# Replacing residues in a minibinder against an Enterobacterales tail fiber protein

The target is a tail fiber protein from Enterobacterales, possibly a single domain of it: MASVITVDFEKWKAQQAAAGKPVVLDEFVFAYVPDLDPALAINRDEKLPAESHIVHRQAVNKTGLASENAVAYSVTLGTEVGHFDFNWIGLINKASGIIGMITHAPTQKKIKTANGLQGNVLTRSFLLEFEGGSQRDRYYDDGGNLAD

The starting design is a 73-residue minibinder: MSDSELQDHLLAAFIREAIKFKKENPKLGFAADMDHDHYEDEDGEFANIHIVFTNSKTKKTVKELDVEVDLNQ

The two are predicted to dock like this:
């Protein structure tokens, strides 16, 4: 399993900060990308998979703060979601289409409850720190526009 | 338990480990990804969360761990 924050997101985050606008990541995208090797490094310039490979989209339904500058984003796919395979997960800003973070994973299966066969519940969570270390310029209050 | 309650337990554990990771690596910018297995045995209901911490500058994995989460109320 390999994860990356994209170049597009870093550029977009800087643009949002300069414009005084919030940085919002609000949708998880699940895809099955043929011939994906999750052991290989992810190209930070990667874009969304072709629409035909996207198997599910769902809004972030819970968030949490690990610090003033670190946000966890979580989605739960209940037993009413499925049936599909996926090996690609992205967290995006839905309005702009900007991808914040991508994970390439071994193929997993999401199964919907149907016909007396119980499906599974799947939770995925990403955590992003918007600024590292001691380390941030004190002039720049970023918190990713996370309000105190 | 409900899906929302399960999610709360997993998210809380994920955040606790991220806070711990930051304390151990205060100068490191990072991202993290959490996945889970959910199971029940003779002692009750549990999940295993698998967490990968990635250095946000180098893009390399810095830490991987598995944490058992007790889902019993």
């Amino acid at each position: 399993m390999a994860s990356v924050i994209t170049v597009d997101f870093e550029k977009w985050k800087a643009q949002q900060a300069a414009a005084g606008k919030p940085v919002v990541l609000d949708e998880f995208v699940f895809a099955y990308v043929p011939d994906l090797d999750p052991a290989l490094a992810i190209n930070r310039d990667e874009k969304l998979p072709a629409e035909s490979h996207i198997v599910h989209r769902q809004a972030v339904n819970k968030t949490g703060l690990a610090s003033e500058n670190a946000v966890a984003y979580s989605v739960t796919l209940g037993t009413e979601v499925g049936h599909f395979d996926f090996n690609w997960i992205g967290l995006i800003n839905k309005a702009s289409g900007i991808i914040g973070m991508i994970t390439h994973a071994p193929t997993q299966k999401k199964i919907k409850t149907a016909n007396g066969l119980q499906g599974n519940v799947l939770t995925r969570s990403f955590l992003l720190e918007f600024e590292g270390g001691s380390q941030r310029d004190r002039y720049y209050d970023d918190g990713g526009n996370l309000a105190d | 338990m409900s899906d929302s309650e399960l999610q709360d337990h997993l998210l809380a554990a994920f955040i606790r480990e991220a806070i711990k990771f930051k304390k151990e690596n205060p100068k490191l910018g990072f991202a993290a990804d959490m996945d889970h297995d959910h199971y029940e045995d003779e002692d009750g209901e549990f999940a295993n969360i698998h967490i990968v911490f990635t250095n946000s500058k180098t893009k390399k994995t810095v830490k991987e761990l598995d944490v058992e989460v007790d889902l019993n109320q």

The site is mostly β-strands. The binder's first helix lies across target K62, A66, A72 and S74, while its first strand pairs with the target strand carrying R124, S125 and L127. Its second strand and a nearby loop approach the target's N-terminus and R44. All structures and outcomes here are computational predictions for the interface, not measurements.

1. D3→N makes no appreciable difference to predicted binding. Near the start of the binder's helix, the aspartate rests against target V121. Asparagine keeps that contact and also reaches target T76. The two side chains are similar in size, and the negative charge appears dispensable.

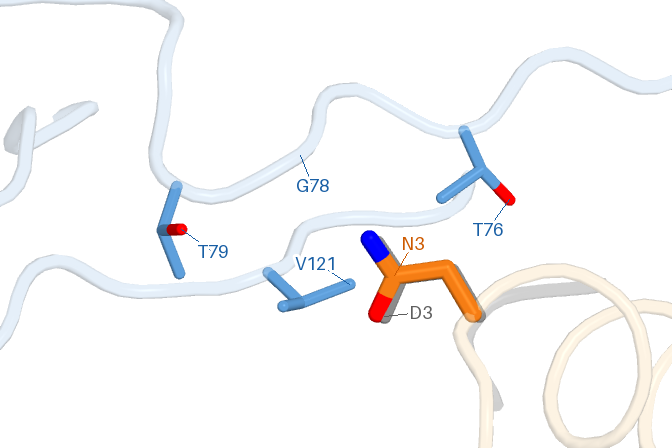
D3→N beside target T76 and V121, with the old side chain in gray, the new one in orange and target residues in blue. In every panel, a dashed line is a polar contact in that particular model; the text goes by what most predictions agree on, which may be fewer bonds.

2. L11→M is predicted to be harmless, though no improvement. The helix leucine sits against target K62 and S74, and the more flexible methionine adds T63. Binder S4 also gains a backbone hydrogen bond with target K62. Either hydrophobic side chain seems to fill this space adequately, and the starting design stays.

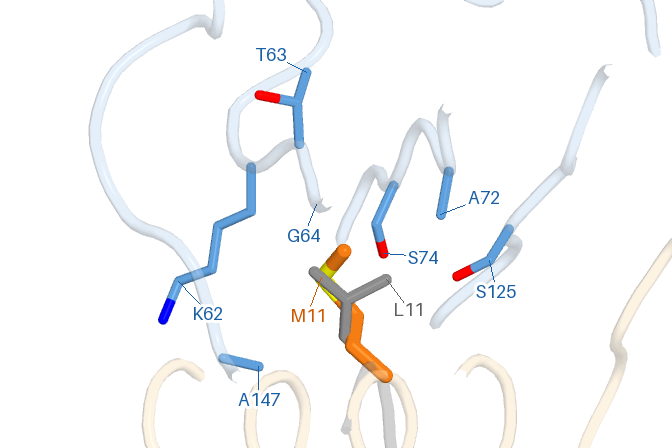
L11→M among target K62, T63 and S74.

3. A32→T performs about as well as the starting design in silico. In the binder's first strand, alanine makes a backbone hydrogen bond with target L127. Threonine instead bonds to the backbone of target S125 and touches F126, while binder F30 shifts from target L127 toward S3 and V4. The gains and losses may simply cancel.

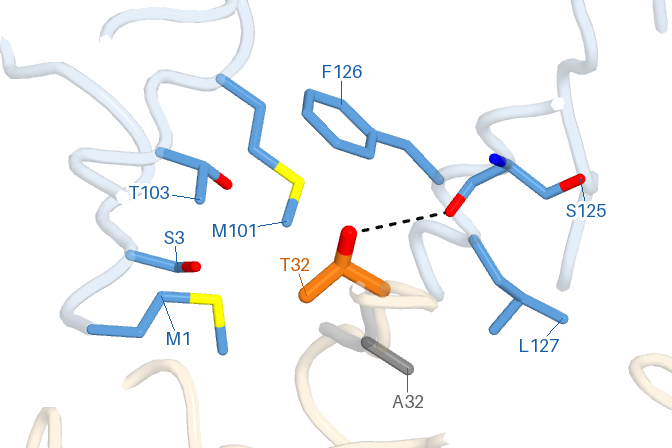
A32→T near target S125, F126 and L127.

4. G29→S is computed to be neutral. This glycine, in the loop before the binder's first strand, only grazes target E129. Serine brushes target E129 and E131 just as lightly, so a small polar side chain probably has little to offer here.

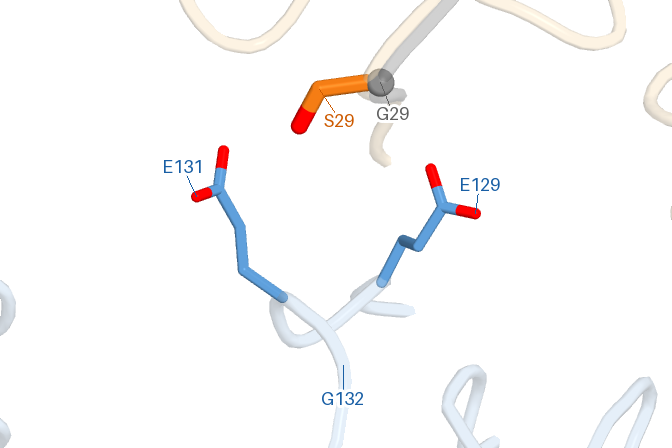
G29→S near target E129 and E131.

5. T54→I/K59→M is predicted to boost binding. In the binder's second strand, threonine hardly reaches target S3, whereas isoleucine settles against it. In the nearby loop, lysine puts a positive charge beside target R44. Methionine removes that charge, still touches R44, and extends to the hydrophobic V4 and I5 of the target. Better packing and less repulsion are both plausible reasons, but this variant cannot separate the replacements. Both are carried forward in the best design so far.

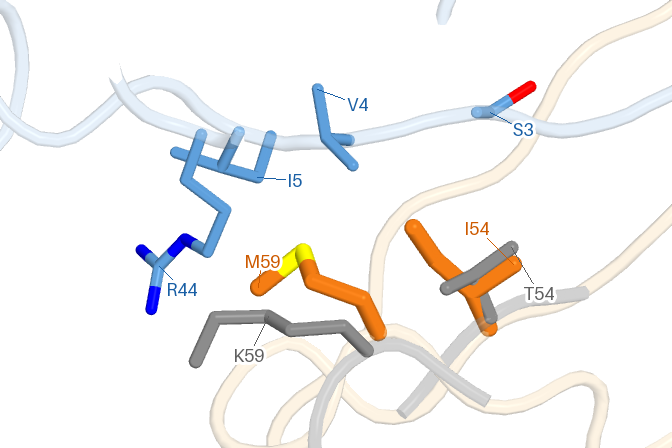
T54→I/K59→M with target S3, V4, I5 and R44.

6. K22→E/K57→S leaves predicted binding about level with the best design so far. The helix lysine at 22 forms a salt bridge with target E129, and glutamate turns this into a meeting of like charges. Loop position 57 stays at the fringe of target R44 with either residue. The charge reversal might be expected to hurt, but water may screen it, or removing a lysine near R44 may compensate.

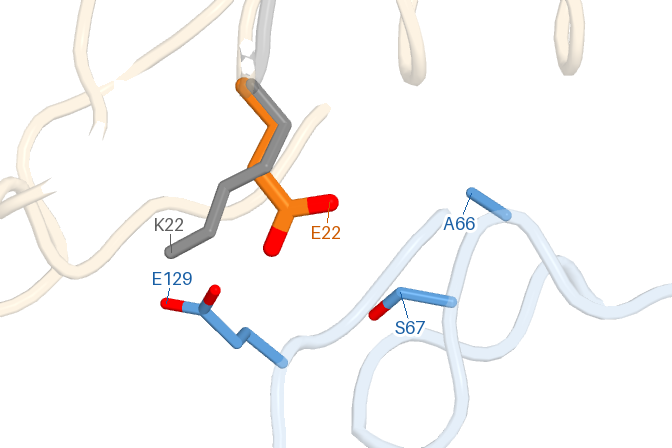
K22→E near target A66, S67 and E129.

7. D35→S outperforms the best design so far in silico. The aspartate, in the binder's first strand, has a salt bridge with target R124 and a hydrogen bond with Q108. Serine gives up both and simply rests on R124. Farther along, binder H36 and H38 now pair backbone to backbone with target T123 and V121, and binder D37 hydrogen-bonds to target N120, although binder F30 loses its pairing with target E129. Serine generally suits β-strands better than aspartate and may let this one lie closer to its partner. D35→S joins T54→I/K59→M in the best design so far.

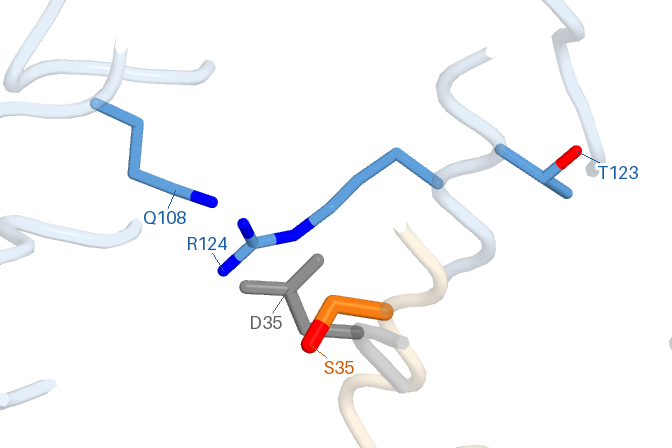
D35→S beside target Q108, T123 and R124.

8. F14→T is predicted to diminish binding. From the binder's helix, the phenylalanine ring covers target A72, S125, F126 and L127, while the much smaller threonine makes no lasting contact. Binder H36, D37 and H38 also lose their hydrogen bonds to the target. New contacts, including binder A18 with target L127, do not make up the difference. The ring probably anchors the helix by burying this largely nonpolar patch, and F14 stays.

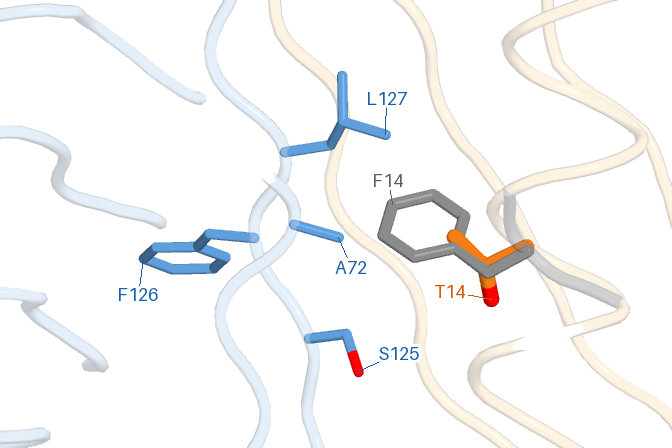
F14→T over target A72, S125, F126 and L127.

9. I19→M/M34→F is computed to be unfavorable. On the helix, methionine touches target A66 just as isoleucine does. On the first strand, phenylalanine preserves methionine's packing and backbone bond with target S125. The only contact lost is between binder Y39 and target G119, so the contacts leave the result largely unexplained. The rigid ring may fit poorly at 34, but neither replacement can be blamed alone, and both are dropped.

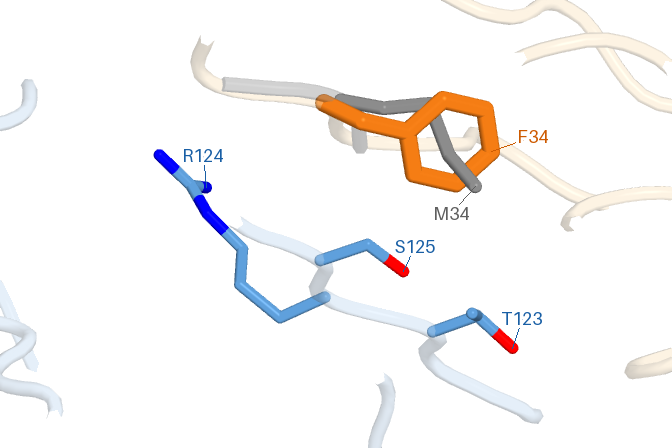
M34→F beside target T123, R124 and S125.

10. With I19→W, predicted binding holds roughly steady. Tryptophan keeps isoleucine's contact with target A66, adds S67, and hydrogen-bonds to the A66 backbone. This helix position evidently has room for a large ring, though the added contacts bring no clear benefit. That tolerance hints at M34→F as the trouble in the previous variant, without proving it.

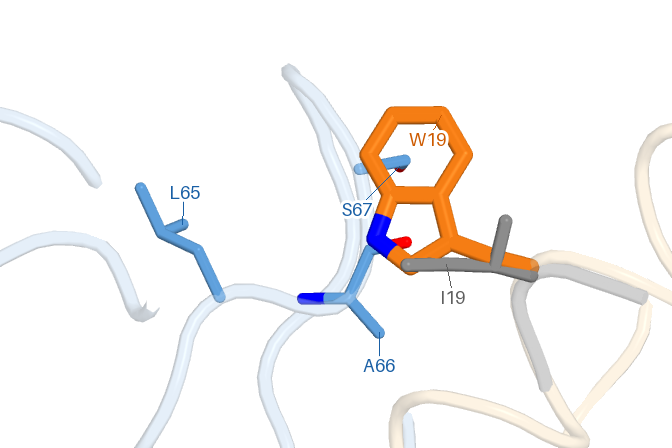
I19→W next to target L65, A66 and S67.

11. D37→E/E40→D neither outperforms nor underperforms in silico. At strand position 37, the longer glutamate retains the hydrogen bond to target N120 and moves its packing from N120 to L122. At loop position 40, the shorter aspartate leaves target Q118, touches T79, and bonds to T113 and the G119 backbone. These polar bonds may be worth little more than the bonds to water they displace.

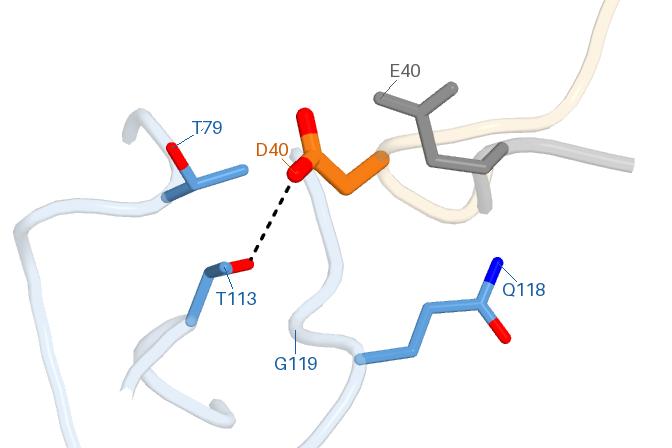
E40→D among target T79, T113, Q118 and G119.

12. M59→G is predicted to be harmless. Methionine lies against target V4, I5 and R44, whereas glycine only skims S3 and V4. Since the loop can lose its side chain at no clear cost, methionine's packing is unlikely to explain the gain in variant 5. That gain more likely comes from I54, from removing the lysine's charge, or from both. M59 remains in the best design so far.

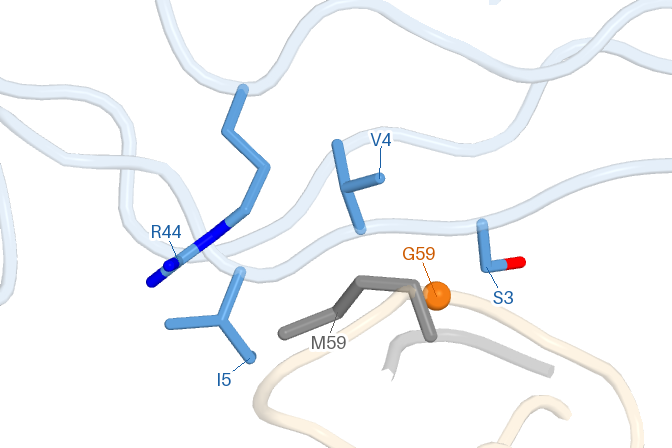
M59→G near target S3, V4, I5 and R44.

13. E40→Q/V52→I produces no real change in computed binding. Glutamine in the loop loses the glutamate's contact with target Q118, and neighboring binder Y39 lets go of target G119. In the second strand, isoleucine touches target M1 as valine does. Together with variant 11, this suggests that the loop's exact contacts matter little.

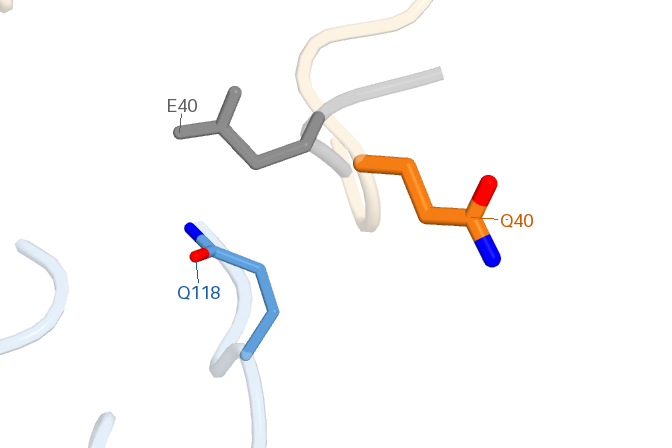
E40→Q near target Q118.

14. A18→F comes out about even with the best design so far in silico. The helix alanine scarcely meets target A66 and L127, while phenylalanine presses against both, plus A70 and E129. However, binder I19 loses target A66, and binder F30 no longer packs against target L127 and E129. The new ring seems mainly to take over surface that its neighbors already cover.

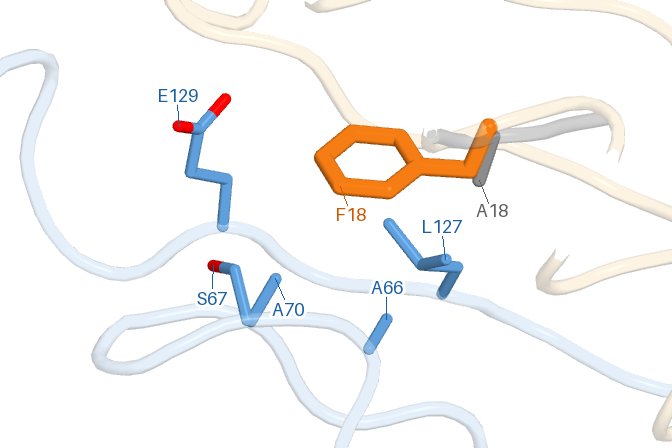
A18→F among target A66, A70, L127 and E129.

15. H38→M is computed to be neither favorable nor unfavorable. Histidine, at the end of the binder's first strand, pairs with the backbone of target V121, and methionine keeps no stable contact. The hydrogen bonds from binder H36 and D37 vanish too, while binder F30 regains its pairing with target E129 and the helix picks up contacts with target V121 and S74. These gains may compensate, or the extended pairing may be only part of why D35→S helps in the predictions.

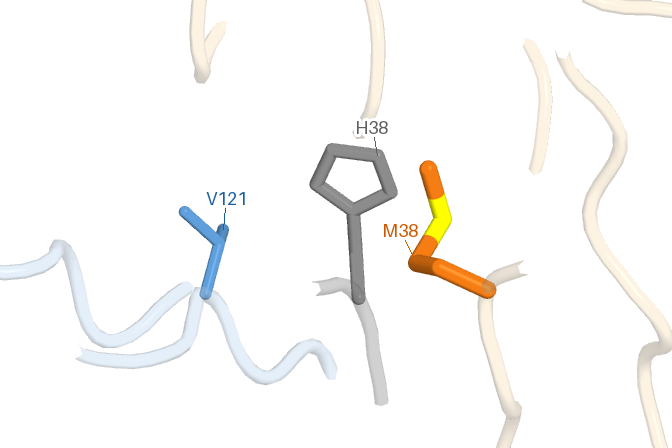
H38→M near target V121.

16. I15→V has a negligible predicted effect on binding. The helix isoleucine covers target G64, A66 and A72. Valine, one carbon smaller, loses A72 but keeps the others. A branched hydrophobic residue of either size appears to suit this patch of small side chains.

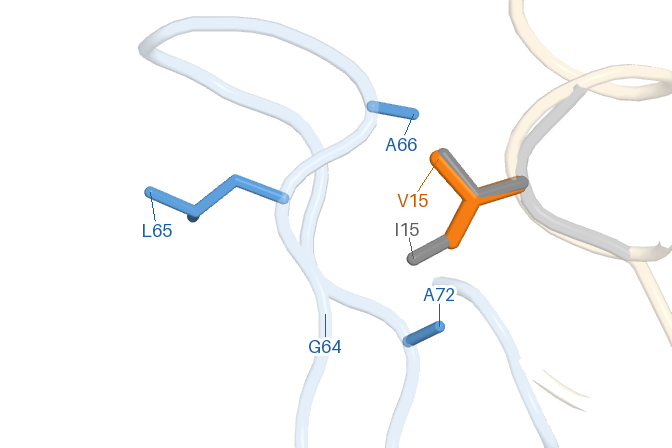
I15→V against target G64, A66 and A72.

17. D33→V is predicted to be harmless, with no gain. In the first strand, aspartate hydrogen-bonds to target T103, forms a salt bridge with R124 and touches F126. Valine keeps only the F126 contact. Binder D37 meanwhile leaves target N120 and forms its own salt bridge with R124, which may offset the loss.

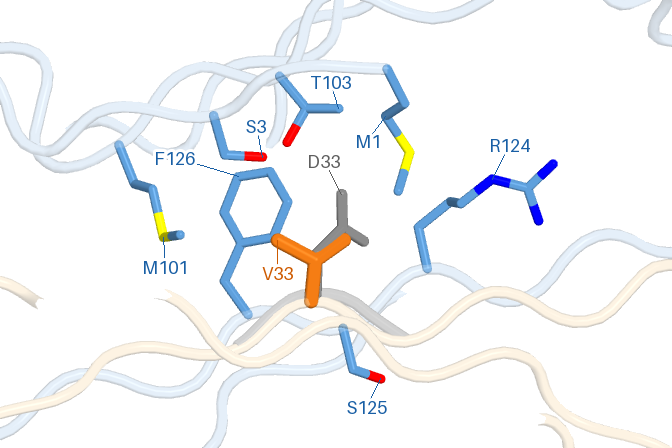
D33→V among target T103, R124 and F126.

The best design overall carries D35→S/T54→I/K59→M. It far outperforms the starting design in silico, and its interface is predicted with confidence.

Its sequence is: MSDSELQDHLLAAFIREAIKFKKENPKLGFAADMSHDHYEDEDGEFANIHIVFINSKTMKTVKELDVEVDLNQ

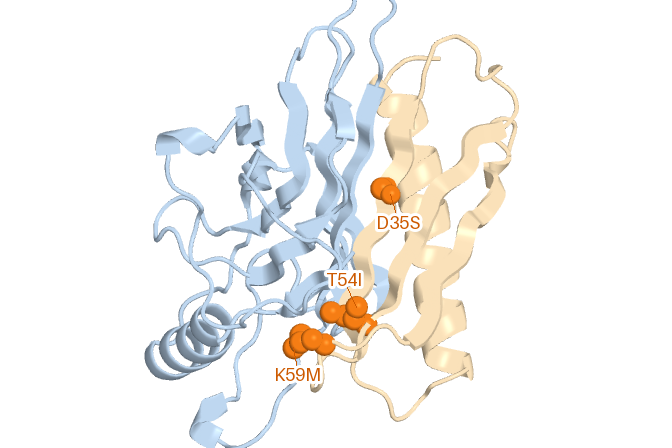
The final complex, with the target in pale blue, the binder in pale orange and the side chains that differ from the start as orange spheres.

For this target, the predictions favor a hydrophobic helix face next to a strand that pairs with the target's own. The clearest anchor is binder F14, a large aromatic over target A72, S125, F126 and L127. Around it, medium hydrophobic residues suit binder positions 11 and 15, while 18 and 19 accept large rings without benefit. Binder S4, Q7 and D8 supply polar contacts around target K62, though no variant tests them.

Along the binder strand from 32 to 38, backbone pairing appears to count for more than any particular salt bridge, and serine is favored over aspartate at 35. Near the target's N-terminus and R44, the predictions favor isoleucine at binder 54 together with an uncharged residue at 59, which need not be large.

They argue against shrinking F14 to a small polar residue and against combining I19→M with M34→F, and a positive charge at 59 is suspect. Extra contacts at the margins of the site bring no clear predicted gain.